Nanobody variants against a Kosmotoga NADH dehydrogenase

The target is NADH dehydrogenase from Kosmotoga: MKVKICVGTMCHLMGSSEVLYMAHEIASKSKNIEIEACTCLDHCHLGKKPPIVEIDGKVYEEVTPEILKELLEAVK

The starting binder is a nanobody, numbered sequentially along its chain: QVQLVESGGGLVQPGGSLRLSCAASGSISFILRDGWYRQAPGEQRESVASMNFEGSTTYADSVKGRFTISRDNAKNTVALQMNSLKPEDTAVYYCHARIVSSGRADNYWGQGTQVTVSS

Computed backbone of the complex, before any changes:
């Protein structure tokens, strides 16, 4: 599973650093999860609501740290 | 404001089939999980079938092999195909979904639909 977390300027203002921290905490407990930080150059599309996360090629909007934890824990 | 609306309940003879449908409307970012619960008179509400955001399913032991959950993400609908119905399946069936909207994950419930299995 590959998880890309947007860390562009708008996503940073909306808390992407906490999202990235949560992602790394969960991935340290699971070998099948890869975490990558990305900028808007990786298709952070206009009109999407931060924080933005891509999981296995699918984009999810409004992914707070608590929501990301719930998403990634459901995959185990 | 997110709303869930069930349909498809009714009266059926033992061995019959019904298909329940639940439509989600409103401002939805994505669905974390959804599914079906049921409650018979005097009983606690119990999970019947659920599906997570990846499409992984979980069924109660009492319905495995008889019930099938499915989702149409384009229409934000989840359905429960109920085959080989038994009198003990008689209950009010509730659609449930945990939905991300406006930066929050919240639980939503439908109003319930009656399923009665009787000869």
């Amino acid at each position: 599973m590959k998880v890309k977390i947007c860390v562009g300027t708008m996503c940073h203002l909306m808390g992407s650093s906490e999202v990235l921290y949560m992602a790394h905490e969960i991935a340290s407990k699971s070998k099948n999860i890869e975490i990558e930080a990305c900028t808007c150059l990786d298709h952070c599309h206009l009109g999407k609501k931060p924080p933005i996360v891509e999981i296995d090629g699918k984009v999810y909007e409004e992914v707070t740290p608590e929501i990301l934890k719930e998403l990634l824990e459901a995959v185990k | 404001q997110v709303q869930l609306v069930e349909s498809g309940g009714g009266l059926v003879q033992p061995g019959g089939s019904l298909r329940l449908s639940c439509a989600a409307s409103g401002s939805i970012s994505f669905i974390l999980r959804d599914g079906w619960y049921r409650q018979a008179p005097g009983e606690q509400r119990e999970s019947v079938a659920s599906m997570n955001f990846e499409g992984s399913t979980t069924y109660a032991d009492s319905v495995k092999g008889r019930f099938t959950i499915s989702r149409d993400n384009a229409k934000n609908t989840v359905a429960l195909q109920m085959n080989s119905l038994k009198p003990e399946d008689t209950a009010v069936y509730y659609c449930h979904a945990r939905i991300v909207s406006s930066g929050r994950a919240d639980n939503y419930w439908g109003q319930g639909t009656q399923v009665t299995v009787s000869s």

All structures and binding effects here are computed estimates that no experiment has tested.

The predicted effect of F53->M, in the binder's CDR2 loop, is unfavorable for binding. F53 rests against the target's Y60, L71 and V75, and flexible methionine may fit this hydrophobic patch less well than a ring does. The variant cannot be placed reliably, so its contacts are unknown. The starting design remains the running best.

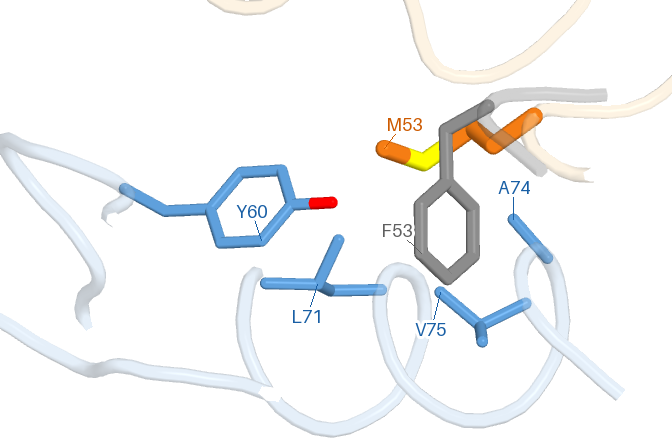
F53->M near target Y60, L71 and V75, with the old side chain gray, the new one orange and target residues blue. In every panel, a dashed line is a polar contact in that particular model; only those that persist from model to model count as bonds in the text.

The variant with F30->P, F53->Y, G103->R and R104->N has far lower predicted affinity than the running best. Its binding position is uncertain. Proline in CDR1 removes the ring that meets target Y60, V63 and L71, a plausible cost, but the blame cannot be divided among the four changes.

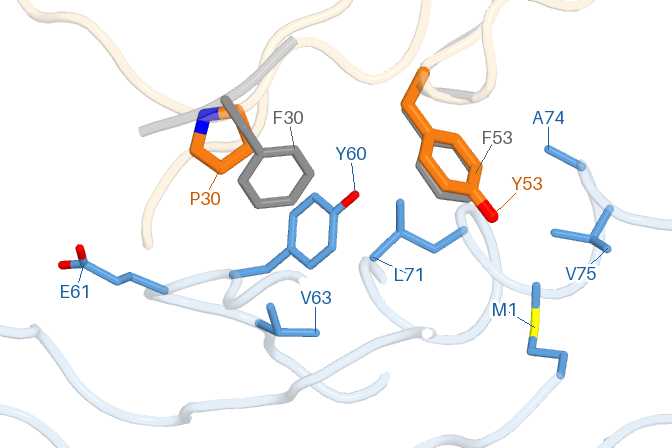
F53->Y and F30->P, overlaid on the earlier design's pose, near target Y60, V63, L71 and V75.

From R33->K, in CDR1, essentially no effect on affinity is expected. Arginine forms a salt bridge with target E70, whereas lysine makes no lasting contact. That bridge seems dispensable, perhaps because the binder's R98 also pairs with E70. The change is not kept.

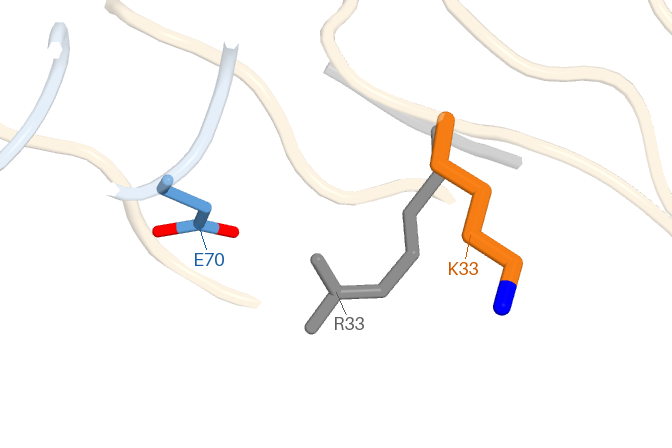
R33->K beside target E70.

For binding to the target, S29->K in CDR1 is computed to be unfavorable. Serine hydrogen-bonds to the backbone of target E61, and the lysine variant has no clear placement. Even with acidic target residues nearby, a long, positive side chain may be a poor substitute for a short hydrogen-bonding one.

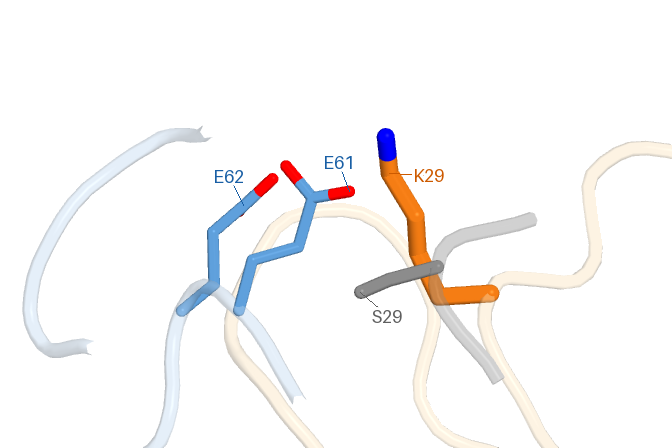
S29->K near target E61 and E62.

Introduced into CDR3, S102->G leaves predicted affinity about the same. The serine's backbone hydrogen bond to target E62 gives way to a glancing contact, apparently at little cost. The running best keeps its serine.

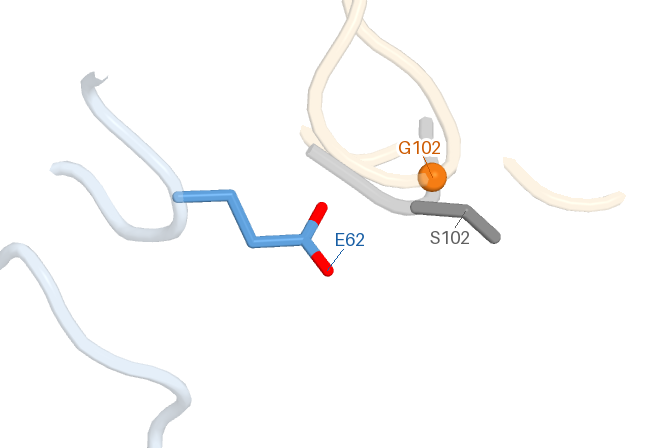
S102->G beside target E62.

The prediction for G103->P, in CDR3, is an unfavorable effect on binding. Glycine hydrogen-bonds to target E62 through its backbone. Proline lacks an amide hydrogen and restricts loop shape, either of which could disturb that bond, though the variant's own contacts are unresolved.

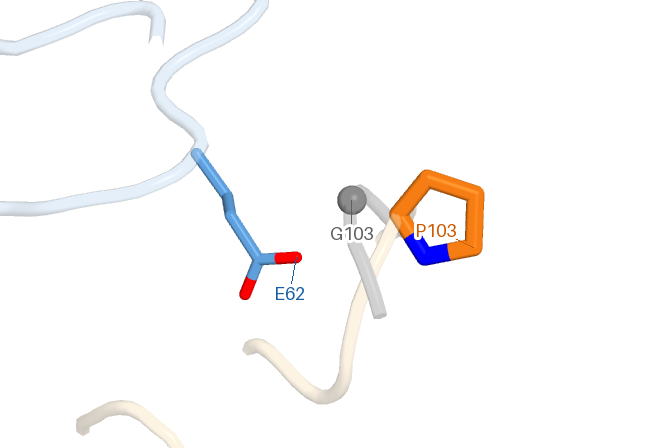
G103->P beside target E62.

With E54->L in CDR2, modeled affinity is similar to that of the running best. Leucine removes a negative charge near target D56 and leans on target V75, while the binder's L32 gains contact with target E70. These apparently helpful contacts do not explain the neutral result, and the change is set aside.

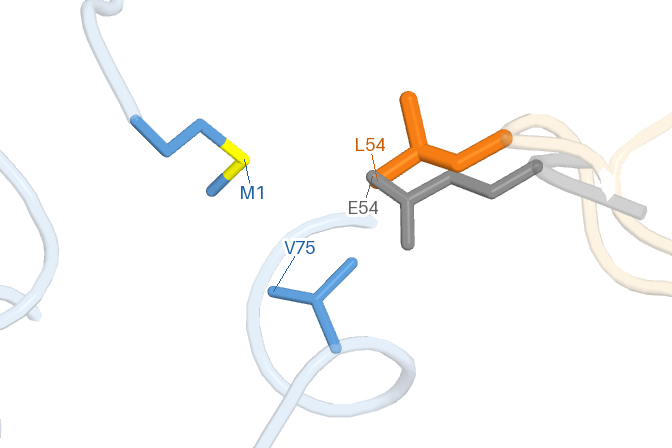
E54->L near target M1 and V75.

The expected effect of L32->F, in CDR1, on affinity is strongly detrimental. Leucine sits against L71 on a target helix, and with phenylalanine no dependable arrangement emerges. Both side chains are hydrophobic, so the ring's size or shape is the likely problem.

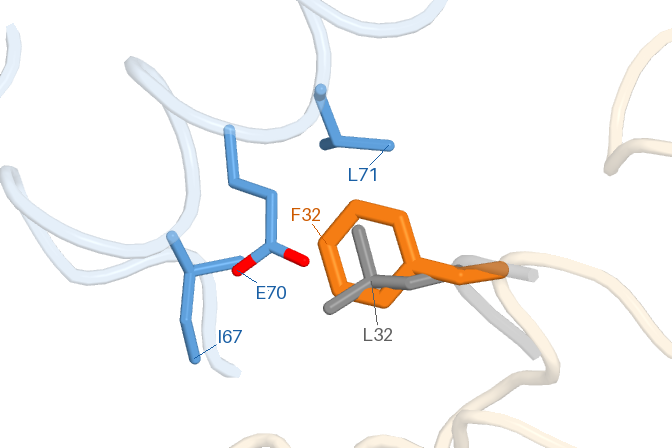
L32->F near target I67, E70 and L71.

Against this target, S29->H is predicted to be unfavorable. It removes the serine that bonds to the backbone of target E61 and leaves the binder's position in doubt. Together with the lysine result, this suggests that larger side chains fit poorly here.

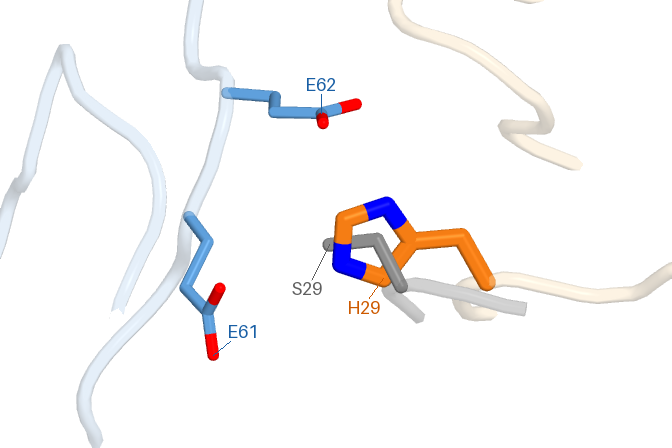
S29->H near target E61 and E62.

Placed in CDR3, V100->F severely compromises predicted affinity. Valine nestles against I67 on the target helix, while the phenylalanine variant finds no convincing fit. As at binder position 32, a ring may overfill a space suited to a smaller aliphatic group.

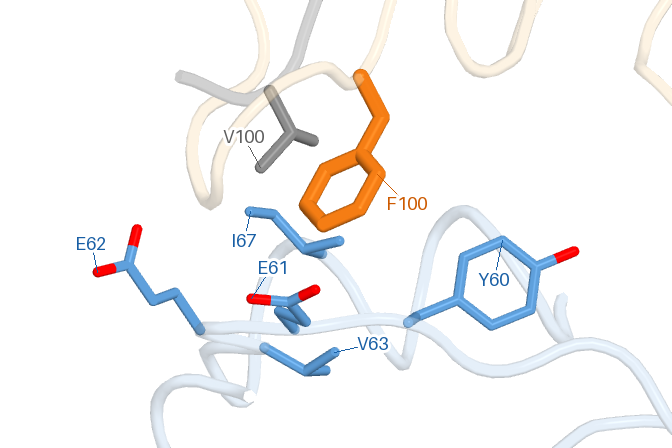
V100->F near target Y60, V63 and I67.

The computed effect of G103->Y on binding is favorable. Tyrosine keeps the backbone hydrogen bond to target E62, lies against target E62 and T64, and adds a hydrogen bond to the backbone of target P50. The binder's S29 and L32 also gain contact with target E62 and E70, respectively. A ring with a polar tip probably reaches surface that glycine leaves unused. This variant becomes the running best.

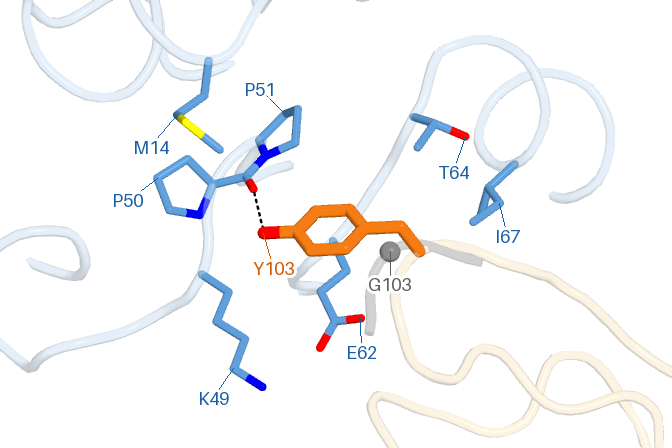
G103->Y near target P50, E62 and T64.

The variant combining F30->M, L32->E, S102->K and Y103->W has far lower modeled affinity than the running best. Its contacts cannot be assigned with confidence. Glutamate would put a negative charge where leucine meets target E70 and L71, and tryptophan lacks the hydroxyl that probably bonds to target P50. Either could hurt, but neither is tested alone.

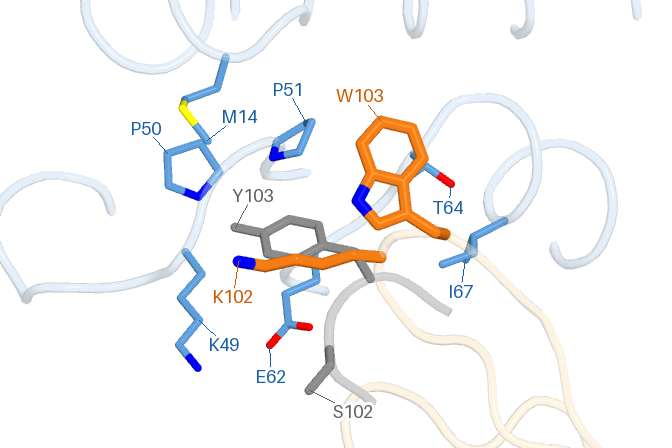
Y103->W and S102->K, overlaid on the earlier design's pose, near target P50, E62 and T64.

The joint effect of F30->Y, F53->H and E54->L on affinity is predicted to be beneficial. Y30 stays against target Y60 and trades target V63 and L71 for contact with E61, including a hydrogen bond to its backbone. The binder's S29 shifts its own hydrogen bond to target E62. H53 loses target V75 but still meets Y60 and L71, adding hydrogen bonds to target Y60, to the L71 backbone and, through its own backbone, to target K58. L54 only grazes the target.

Rings that also form hydrogen bonds seem to suit this partly polar surface. E54->L was neutral alone, which hints at the ring changes without isolating either. All three changes enter the running best.

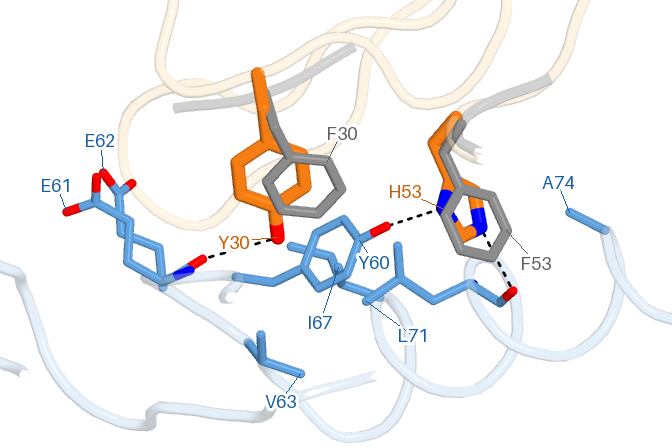
F53->H and F30->Y near target Y60, E61 and L71.

For S56->G, in CDR2, the prediction is essentially no effect on target binding. Neither residue holds a contact with the target, which fits the result. The running best is unchanged.

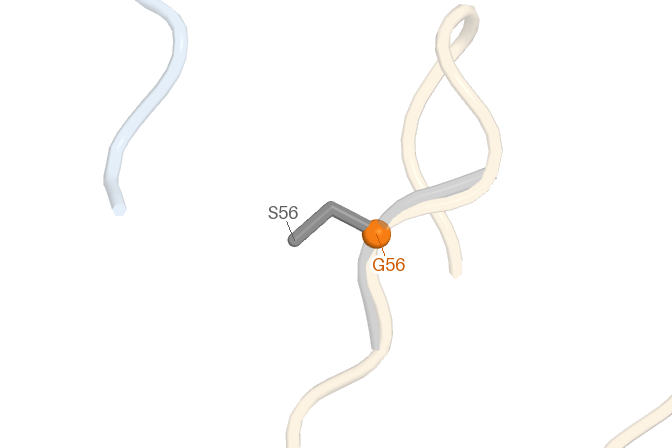
S56->G, with no target residue close enough to draw.

Introduced together, S29->P, Y30->L, N52->D and V100->L greatly weaken predicted affinity. The replaced residues supply hydrogen bonds to target E62 and to the backbones of target E61 and A74, along with contact to target I67. All three binder loops are altered and the new placement is unreliable, so no single cause can be identified.

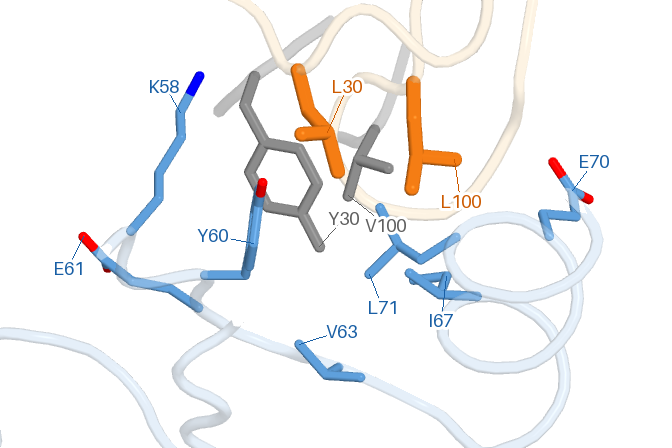
Y30->L and V100->L near target Y60, E61 and I67.

The modeled effect of Y30->F, R33->Y and V100->G on binding is strongly unfavorable. F30 touches target Y60, I67 and L71 but lacks the hydrogen bond to E61. Y33 gives up the salt bridge to target E70, and G100 loses hold of target I67. Elsewhere, the binder's R98 and Y103 lose close packing with target E70 and M14, respectively. The interface seems to loosen in several places, with each change's share unknown.

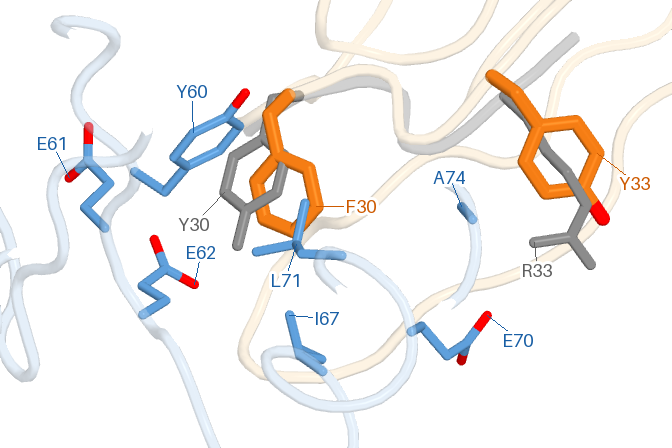
Y30->F and R33->Y near target Y60, E61, E70 and A74.

With L32->F, S102->R, Y103->N and R104->E, computed affinity is far below that of the running best. No trustworthy binding arrangement results. L32->F was already very damaging alone, and asparagine removes the ring that now lies against target M14, E62 and T64. Both may contribute, as may the altered charges.

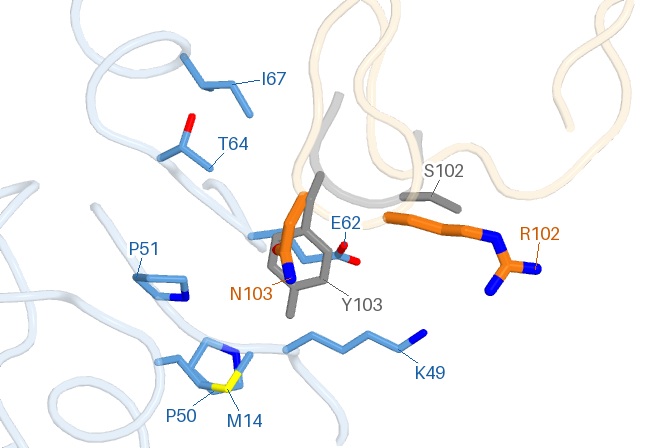
Y103->N and S102->R near target M14, P50, E62 and T64.

The effect on affinity expected from S29->E, S102->N and A105->Y is strongly detrimental. Both serines hydrogen-bond to target E62, while A105 in CDR3 only brushes target I67 and E70. Glutamate might repel E62 and tyrosine might crowd the target helix, but the variant's position is too uncertain to tell.

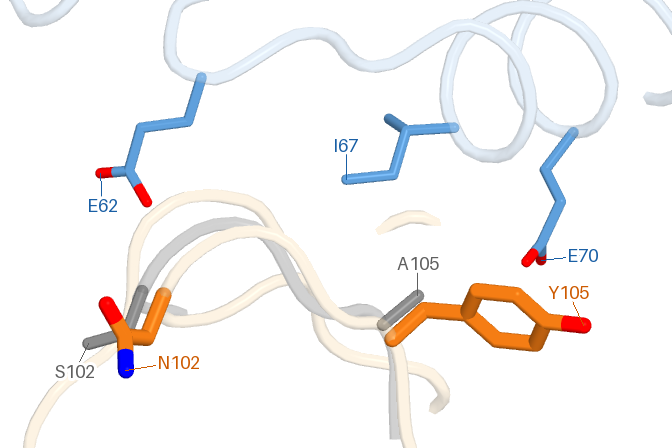
A105->Y and S102->N, overlaid on the earlier design's pose, near target E62, I67 and E70.

For binding to the target, the combination of R33->Y, S56->G, T57->A and S102->G is predicted to be favorable. Y33 exchanges the salt bridge with target E70 for a faint touch on target A74. Binder positions 56 and 57 make no lasting contact before or after, and this time G102 keeps the backbone hydrogen bond to target E62. The gains appear elsewhere, as the binder's H53 and L54 settle against target V75. The changed residues' own contacts do not explain the improvement, though a small adjustment of CDR2 might. All four changes are kept.

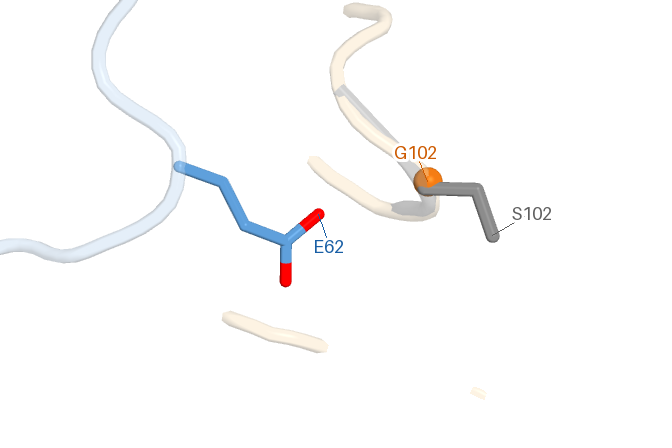
S102->G beside target E62.

This last variant is the best overall, carrying F30->Y, R33->Y, F53->H, E54->L, S56->G, T57->A, S102->G and G103->Y. It is predicted to bind far better than the starting design, with moderate confidence in its modeled interface.

Its sequence is: QVQLVESGGGLVQPGGSLRLSCAASGSISYILYDGWYRQAPGEQRESVASMNHLGGATYADSVKGRFTISRDNAKNTVALQMNSLKPEDTAVYYCHARIVSGYRADNYWGQGTQVTVSS

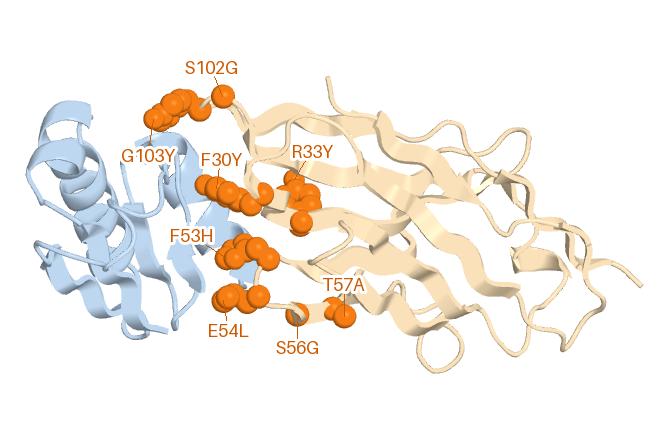
The final complex, with the target pale blue, the binder pale orange and side chains that differ from the start as orange spheres.

Against this target, the predictions favor rings that combine surface contact with hydrogen bonding. The clearest case is tyrosine at binder position 103, which reaches target M14, P50, E62 and T64. Tyrosine at 30, histidine at 53 and leucine at 54 are favored as a group, covering target K58, Y60, E61, L71 and V75. Along the target helix, the favored designs retain aliphatic L32 against target E70 and L71 and V100 against target I67. They also keep R98 paired with target E70 and N52 bonded to target A74, though neither binder residue is varied alone. Near target E62, they have a small polar serine at 29 and a backbone free to hydrogen-bond at 102 and 103, while the salt bridge from binder position 33 appears optional.

The predictions disfavor phenylalanine at binder positions 32 and 100, lysine or histidine at 29, methionine at 53 and proline at 103. Overall, they favor compact side chains where the fit already seems close, and polar rings where target surface and hydrogen-bond partners lie within reach.